The target is a carboxypeptidase regulatory-like domain-containing protein from Erysipelotrichaceae.

Target sequence: MVDIATGYLRIEAYNTDQQPVNDAQVNIYHTDMKAENMIYQTTTGADGRTEDIALDAPDISLSMMQSNERPYEQYHVEVIKETFDIEETRNVQVFPENGSTLHVELQPSMQDYQRRNIRILEDHKMWLAQVNFNA

Starting minibinder: SKYKRKSIPVKEFKKFLEEVLKENEKGKVSGEEVAKYAKTVGIKPKKDPKKMTKEEKAKYIKKIIKILEDIEEEAEEKGYPDVSIRIQN

Co-folded model of the target and the binder:
């Protein structure tokens, strides 16, 4: 049995006026963003937030052993809401026994279709919130 | 957020990098520029940017282009014809 721990991720969606975006579809992928690799699907509530989403992460004992293995797992998130462009965030880090929030600002679509906007997060040691990157 | 974020269409960024590759053949591209472009797609070069050879710079630029091509393929598969990528300062 491989020791697998759980980390938690919550998505918070806002518009450009910092108002929560209700009923935005949130899809989470592991590995790549092909449909067969979607591992979770939910929506935001009236406060713009999803529930806390349980995701696999490396066992905390591996992190404490100072192994060469990364102390977190990576996921890819897309947030979809009509009249807004689609926001895709790649390399979202989930640490074991920890909760993280991904803040997503949705841009109103300027065309008759949704454009896809991608941000790719840097591969670094700690990821607890993306507030400074999104501010 | 106080700051407006900056995005560039993936097609335009790829085209720009093809021009950068040509300028690199002329020795006109710094390692710092290459590291900046790599950061946009989540890559950190291992080597000090100031010590990158022309060949190493070309290798990284081509790797970035390949990542952008993969992003375009995924977007086509999902039916999204217009894809932009966020640029960091």
């Amino acid at each position: 049995m491989v020791d697998i721990a759980t980390g938690y991720l919550r998505i918070e969606a806002y518009n450009t006026d910092q108002q929560p975006v209700n009923d935005a579809q949130v899809n989470i992928y592991h590995t790549d963003m092909k449909a067969e690799n979607m591992i979770y699907q939910t929506t935001t509530g009236a406060d713009g937030r999803t529930e806390d989403i349980a995701l696999d992460a490396p066992d905390i004992s591996l992190s404490m052993m100072q192994s060469n293995e990364r102390p977190y797992e990576q996921y890819h998130v897309e947030v979809i809401k009509e009249t807004f462009d689609i926001e895709e965030t790649r390399n979202v880090q989930v640490f074991p026994e920890n909760g993280s929030t991904l803040h997503v600002e949705l841009q109103p679509s300027m065309q008759d279709y949704q454009r896809r906007n991608i941000r790719i997060l840097e591969d670094h040691k700690m990821w607890l919130a993306q507030v400074n990157f999104n501010a | 957020s106080k700051y407006k974020r900056k995005s560039i269409p993936v097609k335009e960024f790829k085209k720009f990098l093809e021009e950068v590759l040509k300028e690199n053949e002329k020795g006109k591209v710094s390692g710092e520029e290459v590291a900046k472009y790599a950061k946009t797609v989540g890559i950190k070069p291992k080597k000090d940017p100031k010590k990158m050879t022309k060949e190493e710079k070309a290798k990284y630029i081509k790797k970035i282009i390949k990542i952008l091509e993969d992003i375009e393929e995924e977007a086509e598969e999902k039916g999204y014809p217009d894809v932009s990528i966020r640029i960091q300062n």

Every structure and every effect on binding described here is a computed prediction, not a measurement.

Is Ser1→Thr/Arg5→Met/Tyr80→Phe/Ile85→Phe a set of binder swaps we would regret ordering?

Prediction: Probably; modelled binding gets far worse. In the starting binder, Arg5 forms a salt bridge with target Glu87, Tyr80 rests against target Ile86 and Arg116, Ile85 grazes the target, and Ser1 has no lasting contact. The variant cannot be placed reliably, and no single swap can take the blame.

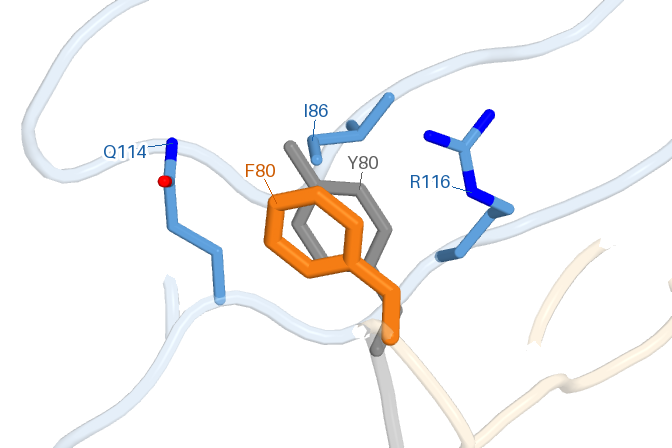
Tyr80→Phe, with the old side chain gray, the new one orange, and target Ile86, Gln114 and Arg116 blue. The close-ups each come from a single predicted structure, whose polar contacts are dashed; the description keeps to bonds found in a majority of the models.

Suppose Glu74→Tyr were present. Would this become a poorer binder?

Prediction: Yes, a poorer one in the model. Glu74, on the binder's third helix, pairs its negative charge with target Arg90. Tyrosine is neutral and bulky, which may explain why no trustworthy complex emerges.

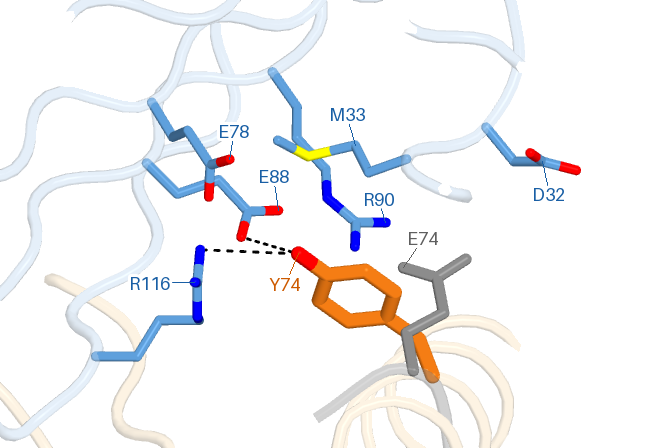
Glu74→Tyr with target Asp32, Met33 and Arg90.

In the model, does Lys78→Pro tighten or loosen the complex?

Prediction: It loosens it greatly. Binder Lys78, also on the third helix, hydrogen-bonds to target Tyr29 and the Met33 backbone and forms a salt bridge with the target's own Glu78. Proline cannot supply these bonds and tends to break helices, and either may be why the binder's placement becomes uncertain.

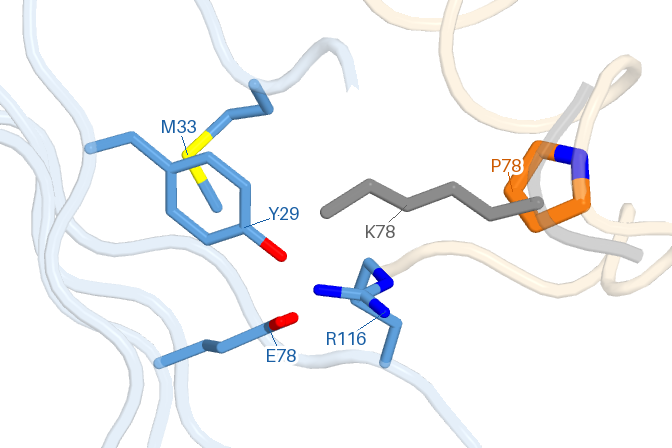
Lys78→Pro among target Tyr29, Met33, Glu78 and Arg116.

How should Lys78→Glu rank against the running best, still the starting design?

Prediction: About level in expected binding. The lysine's bonds disappear, as do two contacts elsewhere, and the new glutamate leans on target Lys34 instead. Positive charge is apparently dispensable here, at least when the replacement is polar and suits a helix.

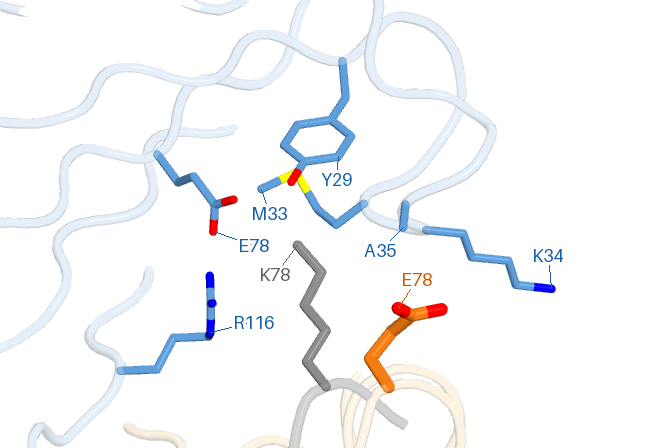
Lys78→Glu with target Tyr29, Met33 and Lys34.

Can you tell whether Lys44→His improves or worsens binding?

Prediction: Neither; it looks neutral in the model. The binder's loop lysine only brushes target Asp123 and His124, whereas histidine lies against target Glu122, Asp123 and Leu128 and hydrogen-bonds to the Asp123 backbone. Binder Lys39, however, loses its salt bridge to target Glu122, perhaps cancelling the gain.

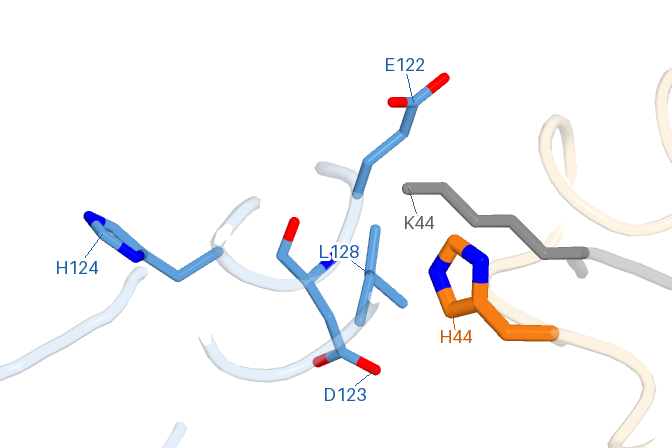
Lys44→His beside target Glu122, Asp123 and Leu128.

Would we regret ordering Arg5→Thr?

Prediction: Not really; computed binding is about unchanged. Arginine reaches from a binder loop to target Glu87 and Gln107, and the shorter threonine holds neither. That salt bridge seems to contribute little, as is common when water competes for the charges.

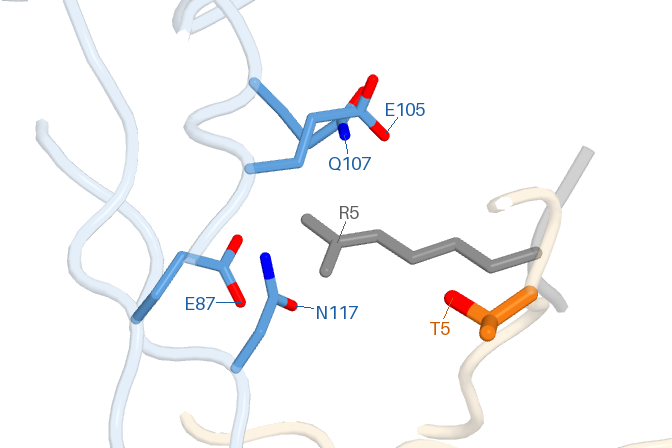
Arg5→Thr with target Glu87 and Gln107.

Suppose the binder carried Lys44→Met. Would it bind more poorly?

Prediction: No, it is expected to do about as well. Methionine turns the lysine's glancing approach into a hydrophobic contact with target Leu128. As with histidine, extra contact from this loop brings no clear benefit.

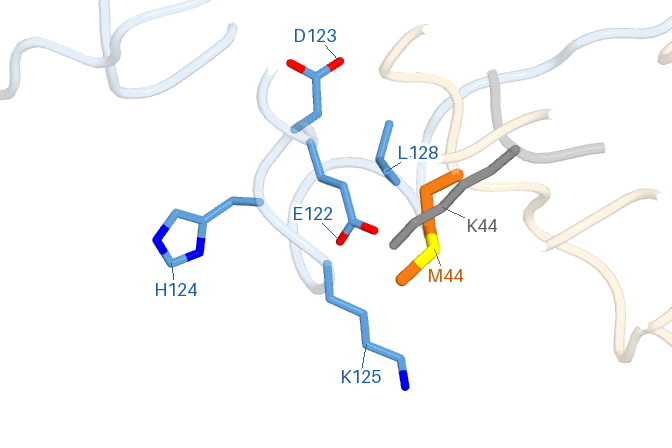
Lys44→Met near target Asp123, His124 and Leu128.

Does Arg5→Ser tighten or loosen the modelled complex?

Prediction: Neither; it holds about as before. Serine, like threonine, gives up the contacts with target Glu87 and Gln107, supporting the idea that they are optional. Elsewhere, binder Tyr80 gains a hydrogen bond to target Arg116.

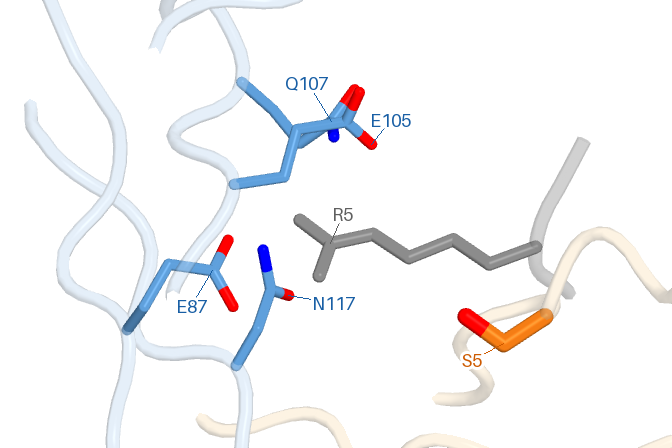
Arg5→Ser with target Glu87 and Gln107.

Where should Ile85→Val rank against the running best?

Prediction: Level with it in computed binding. Ile85, on the binder's second strand, skims target Ile118 and Ile120, and valine skims only Ile118. Both side chains suit a strand, and trimming so marginal a contact probably costs little.

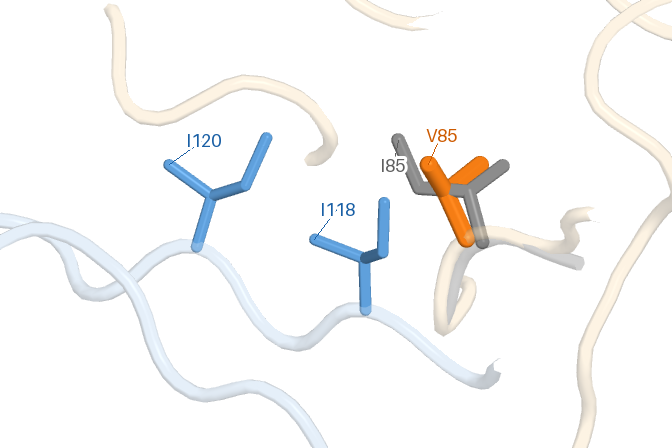
Ile85→Val beside target Ile118 and Ile120.

Would you say Val41→Phe improves or worsens binding?

Prediction: It worsens modelled binding. Val41, on the binder's second helix, sits just within reach of target Ile120. A large ring may not fit there, though the variant yields no dependable complex in which to check.

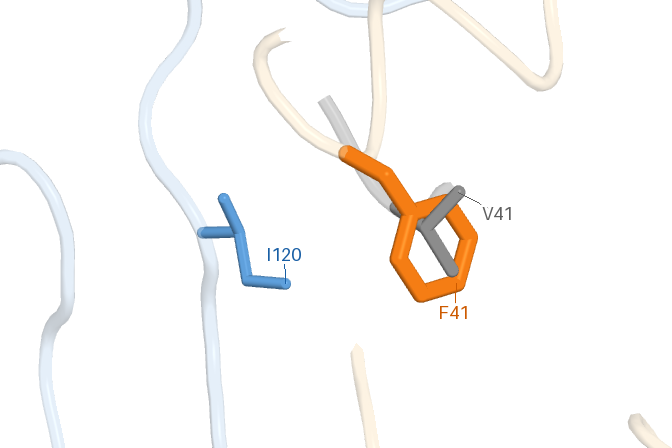
Val41→Phe with target Ile120.

Is Tyr80→His a swap we would regret?

Prediction: No, it improves predicted binding and becomes the running best. Histidine keeps this binder loop against target Ile86 and Arg116 and adds a hydrogen bond to Arg116, while binder Val41 settles onto target Ile120. Tyrosine also bonds to Arg116 in two neutral rounds, so the smaller ring's fit may matter as much as the bond.

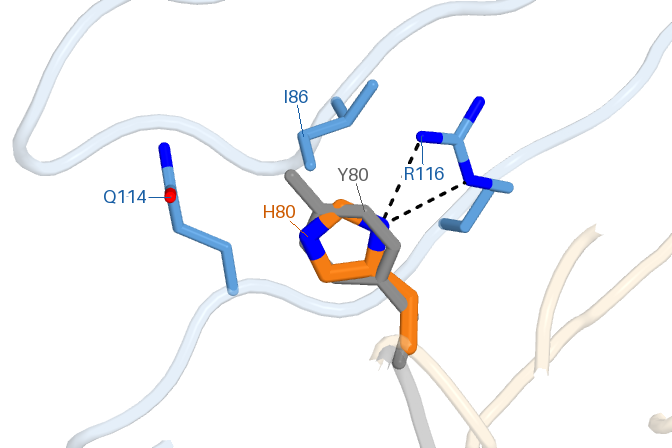
Tyr80→His with target Ile86, Gln114 and Arg116.

Suppose we add Ser7→Thr/Pro81→Glu/Ser84→Arg/Arg86→Glu. Would the binder become poorer?

Prediction: No, better in the model, and all four swaps carry forward. Binder positions 84 and 86 keep their backbone hydrogen bonds to the target strand bearing Arg116 and Ile118. Glu86 removes a like-charge pairing with target Arg119, and Arg84 lies along target Arg115 despite their shared charge. Thr7 and Glu81, like their predecessors, make no lasting contact. Elsewhere, binder Ile71 meets target Arg90, and binder Glu74 bonds to the backbone of target Met33. Charge relief plausibly helps, but this round isolates no swap.

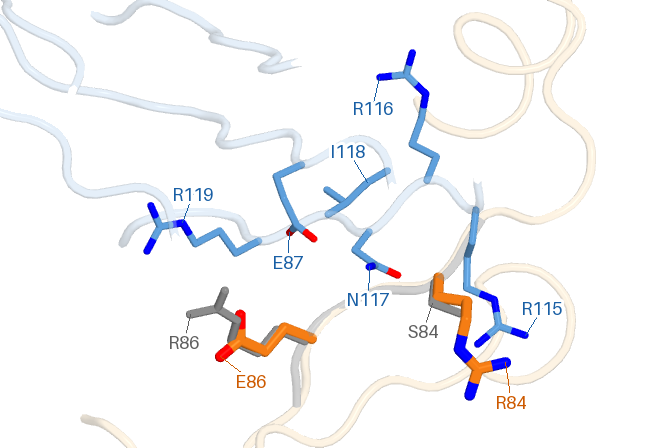
Ser84→Arg/Arg86→Glu along target Arg115, Arg116, Ile118 and Arg119.

In the model, does Lys78→Leu tighten or loosen this new complex?

Prediction: It loosens it greatly. Leucine loses the lysine's bonds to target Tyr29, Met33 and Glu78 and hardly reaches Met33 or Arg116. The contacts just gained by binder Ile71 and Glu74 also vanish. Since leucine suits helices and glutamate is tolerated in an earlier round, polarity seems to be what this position needs.

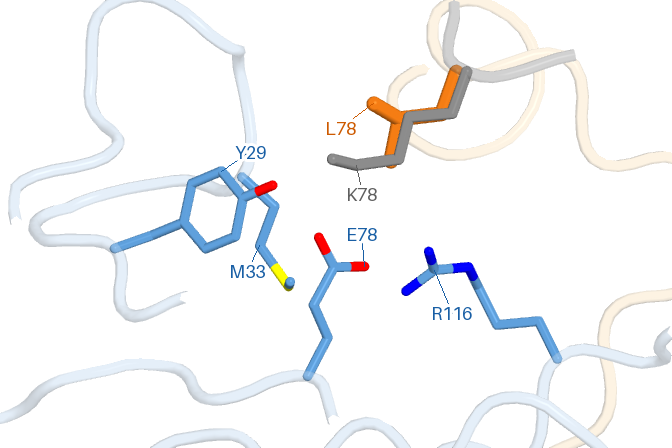
Lys78→Leu among target Tyr29, Met33, Glu78 and Arg116.

How should Val34→Leu rank against the running best?

Prediction: Level in expected binding. Neither residue at this site on the binder's second helix keeps contact with the target, and the swap is left behind.

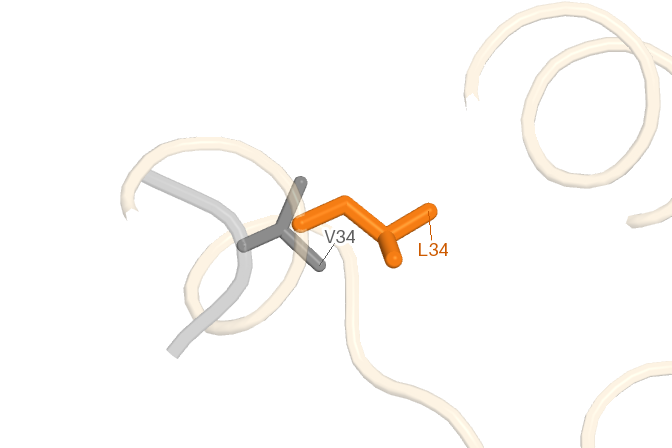
Val34→Leu, with no target residue near enough to draw.

Can you tell whether Ile71→Val/Glu74→Arg/His80→Asn/Val83→Ala improves or worsens binding?

Prediction: Neither; the computed effect is neutral, so the running best stays. Binder Arg74 gives up the glutamate's salt bridge to target Arg90 and rests on target Met33 and Lys34, while binder Asp70 takes over the bridge. Val71 still touches target Arg90 and adds Ile118, and Asn80 preserves the hydrogen bond to target Arg116. Ala83 loses most of the valine's contact with target Ile118, and binder Asp82 loses a backbone bond. Gains and losses may balance.

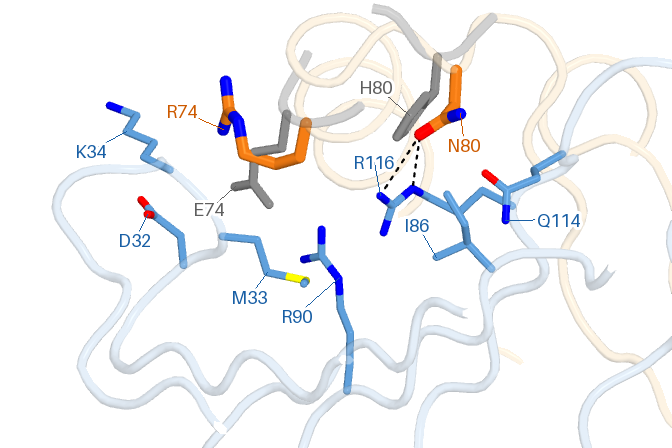
Glu74→Arg/His80→Asn with target Met33, Lys34, Arg90 and Arg116.

Would we regret ordering Ala38→Leu?

Prediction: No, predicted binding improves, and the swap joins the running best. Neither alanine nor leucine at this second-helix position steadily touches the target, so contacts do not explain the gain. Leucine might firm up the binder's own fold.

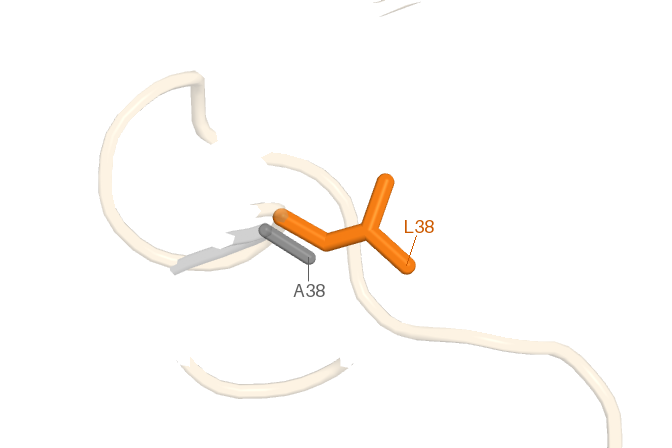
Ala38→Leu, with no target residue close enough to show.

Suppose Val41→Leu/Lys44→Leu/Val83→Lys/Arg84→Leu were present. Would this be a poorer binder?

Prediction: Yes, a far poorer one in the model. Binder Val41 and Val83 sit against target Ile120 and Ile118 respectively, but their replacements only graze them, and binder Ile85 loses its hold on Ile120. Leu44 moves from target Leu128 to Asp123 and Trp127, while Leu84 keeps the backbone pairing. Disturbed hydrophobic packing, including a charge placed beside target Ile118, is a plausible cause, but the swaps cannot be separated.

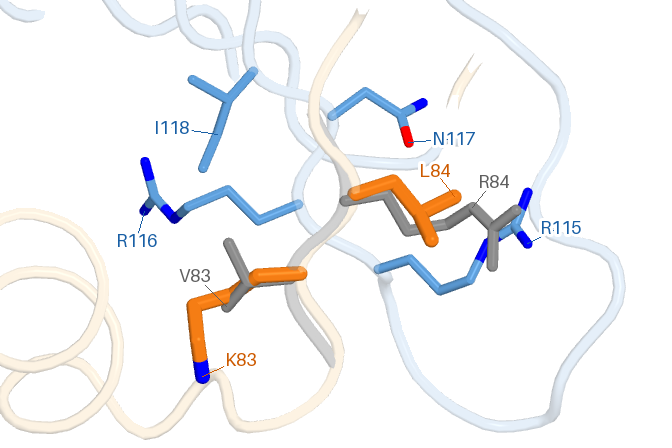
Val83→Lys/Arg84→Leu along target Arg115, Arg116 and Ile118.

Does Ala75→Gly tighten or loosen the computed complex?

Prediction: It loosens it. Binder Ala75 makes only faint contact with target Arg116; glycine loses that, and neighbouring Glu74 loses its bond to the backbone of target Met33. Glycine's flexibility may unsettle the third helix.

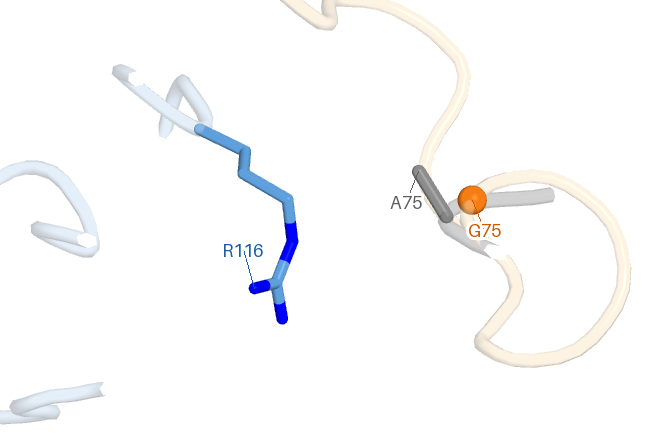
Ala75→Gly near target Arg116.

With Leu38 now in the binder, how should Val34→Leu rank against the running best?

Prediction: Level again in modelled binding, so it is not kept. Position 34 still has no steady contact with the target, whichever residue occupies it.

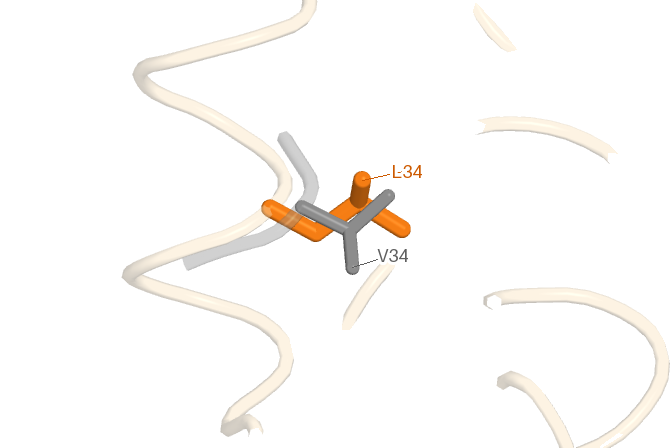
Val34→Leu, with no target residue within drawing range.

The overall best design carries Ser7→Thr/Ala38→Leu/Tyr80→His/Pro81→Glu/Ser84→Arg/Arg86→Glu. It is predicted to bind far better than the start, with a confidently modelled interface.

Final sequence: SKYKRKTIPVKEFKKFLEEVLKENEKGKVSGEEVAKYLKTVGIKPKKDPKKMTKEEKAKYIKKIIKILEDIEEEAEEKGHEDVRIEIQN

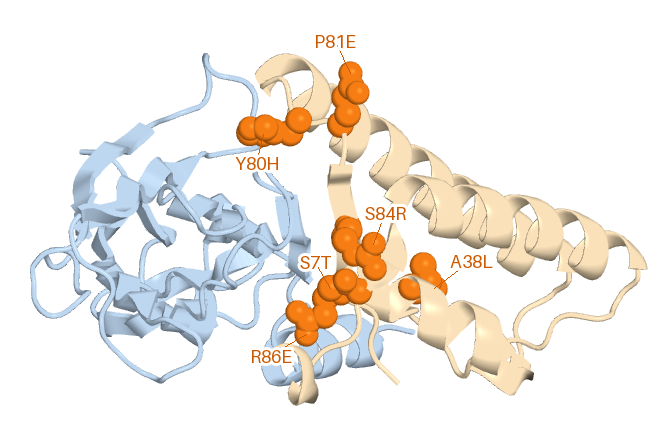
The whole final complex, with the target pale blue, the binder pale orange, and side chains that differ from the start as orange spheres.

So what does this target want from a binder? The predictions favor a strand, binder residues 82 to 86, whose backbone pairs with target Arg116 and Ile118. Acidic Asp82 and Glu86 lie against target Arg115 and Arg119, while modest hydrophobic side chains, Val83, Ile85 and nearby Val41, cover target Ile118 and Ile120. At binder position 80 they favor histidine, which touches target Ile86 and hydrogen-bonds to Arg116. On the third helix they favor a long polar residue at 78 and, apparently, an acidic partner for target Arg90. Leucine at 38 helps without steady target contact, and positions 5 and 44 tolerate change.

The predictions disfavor proline or leucine at binder position 78, glycine at 75, tyrosine at 74 and phenylalanine at 41. Lysine at 83 is also suspect, though it appears only alongside other swaps.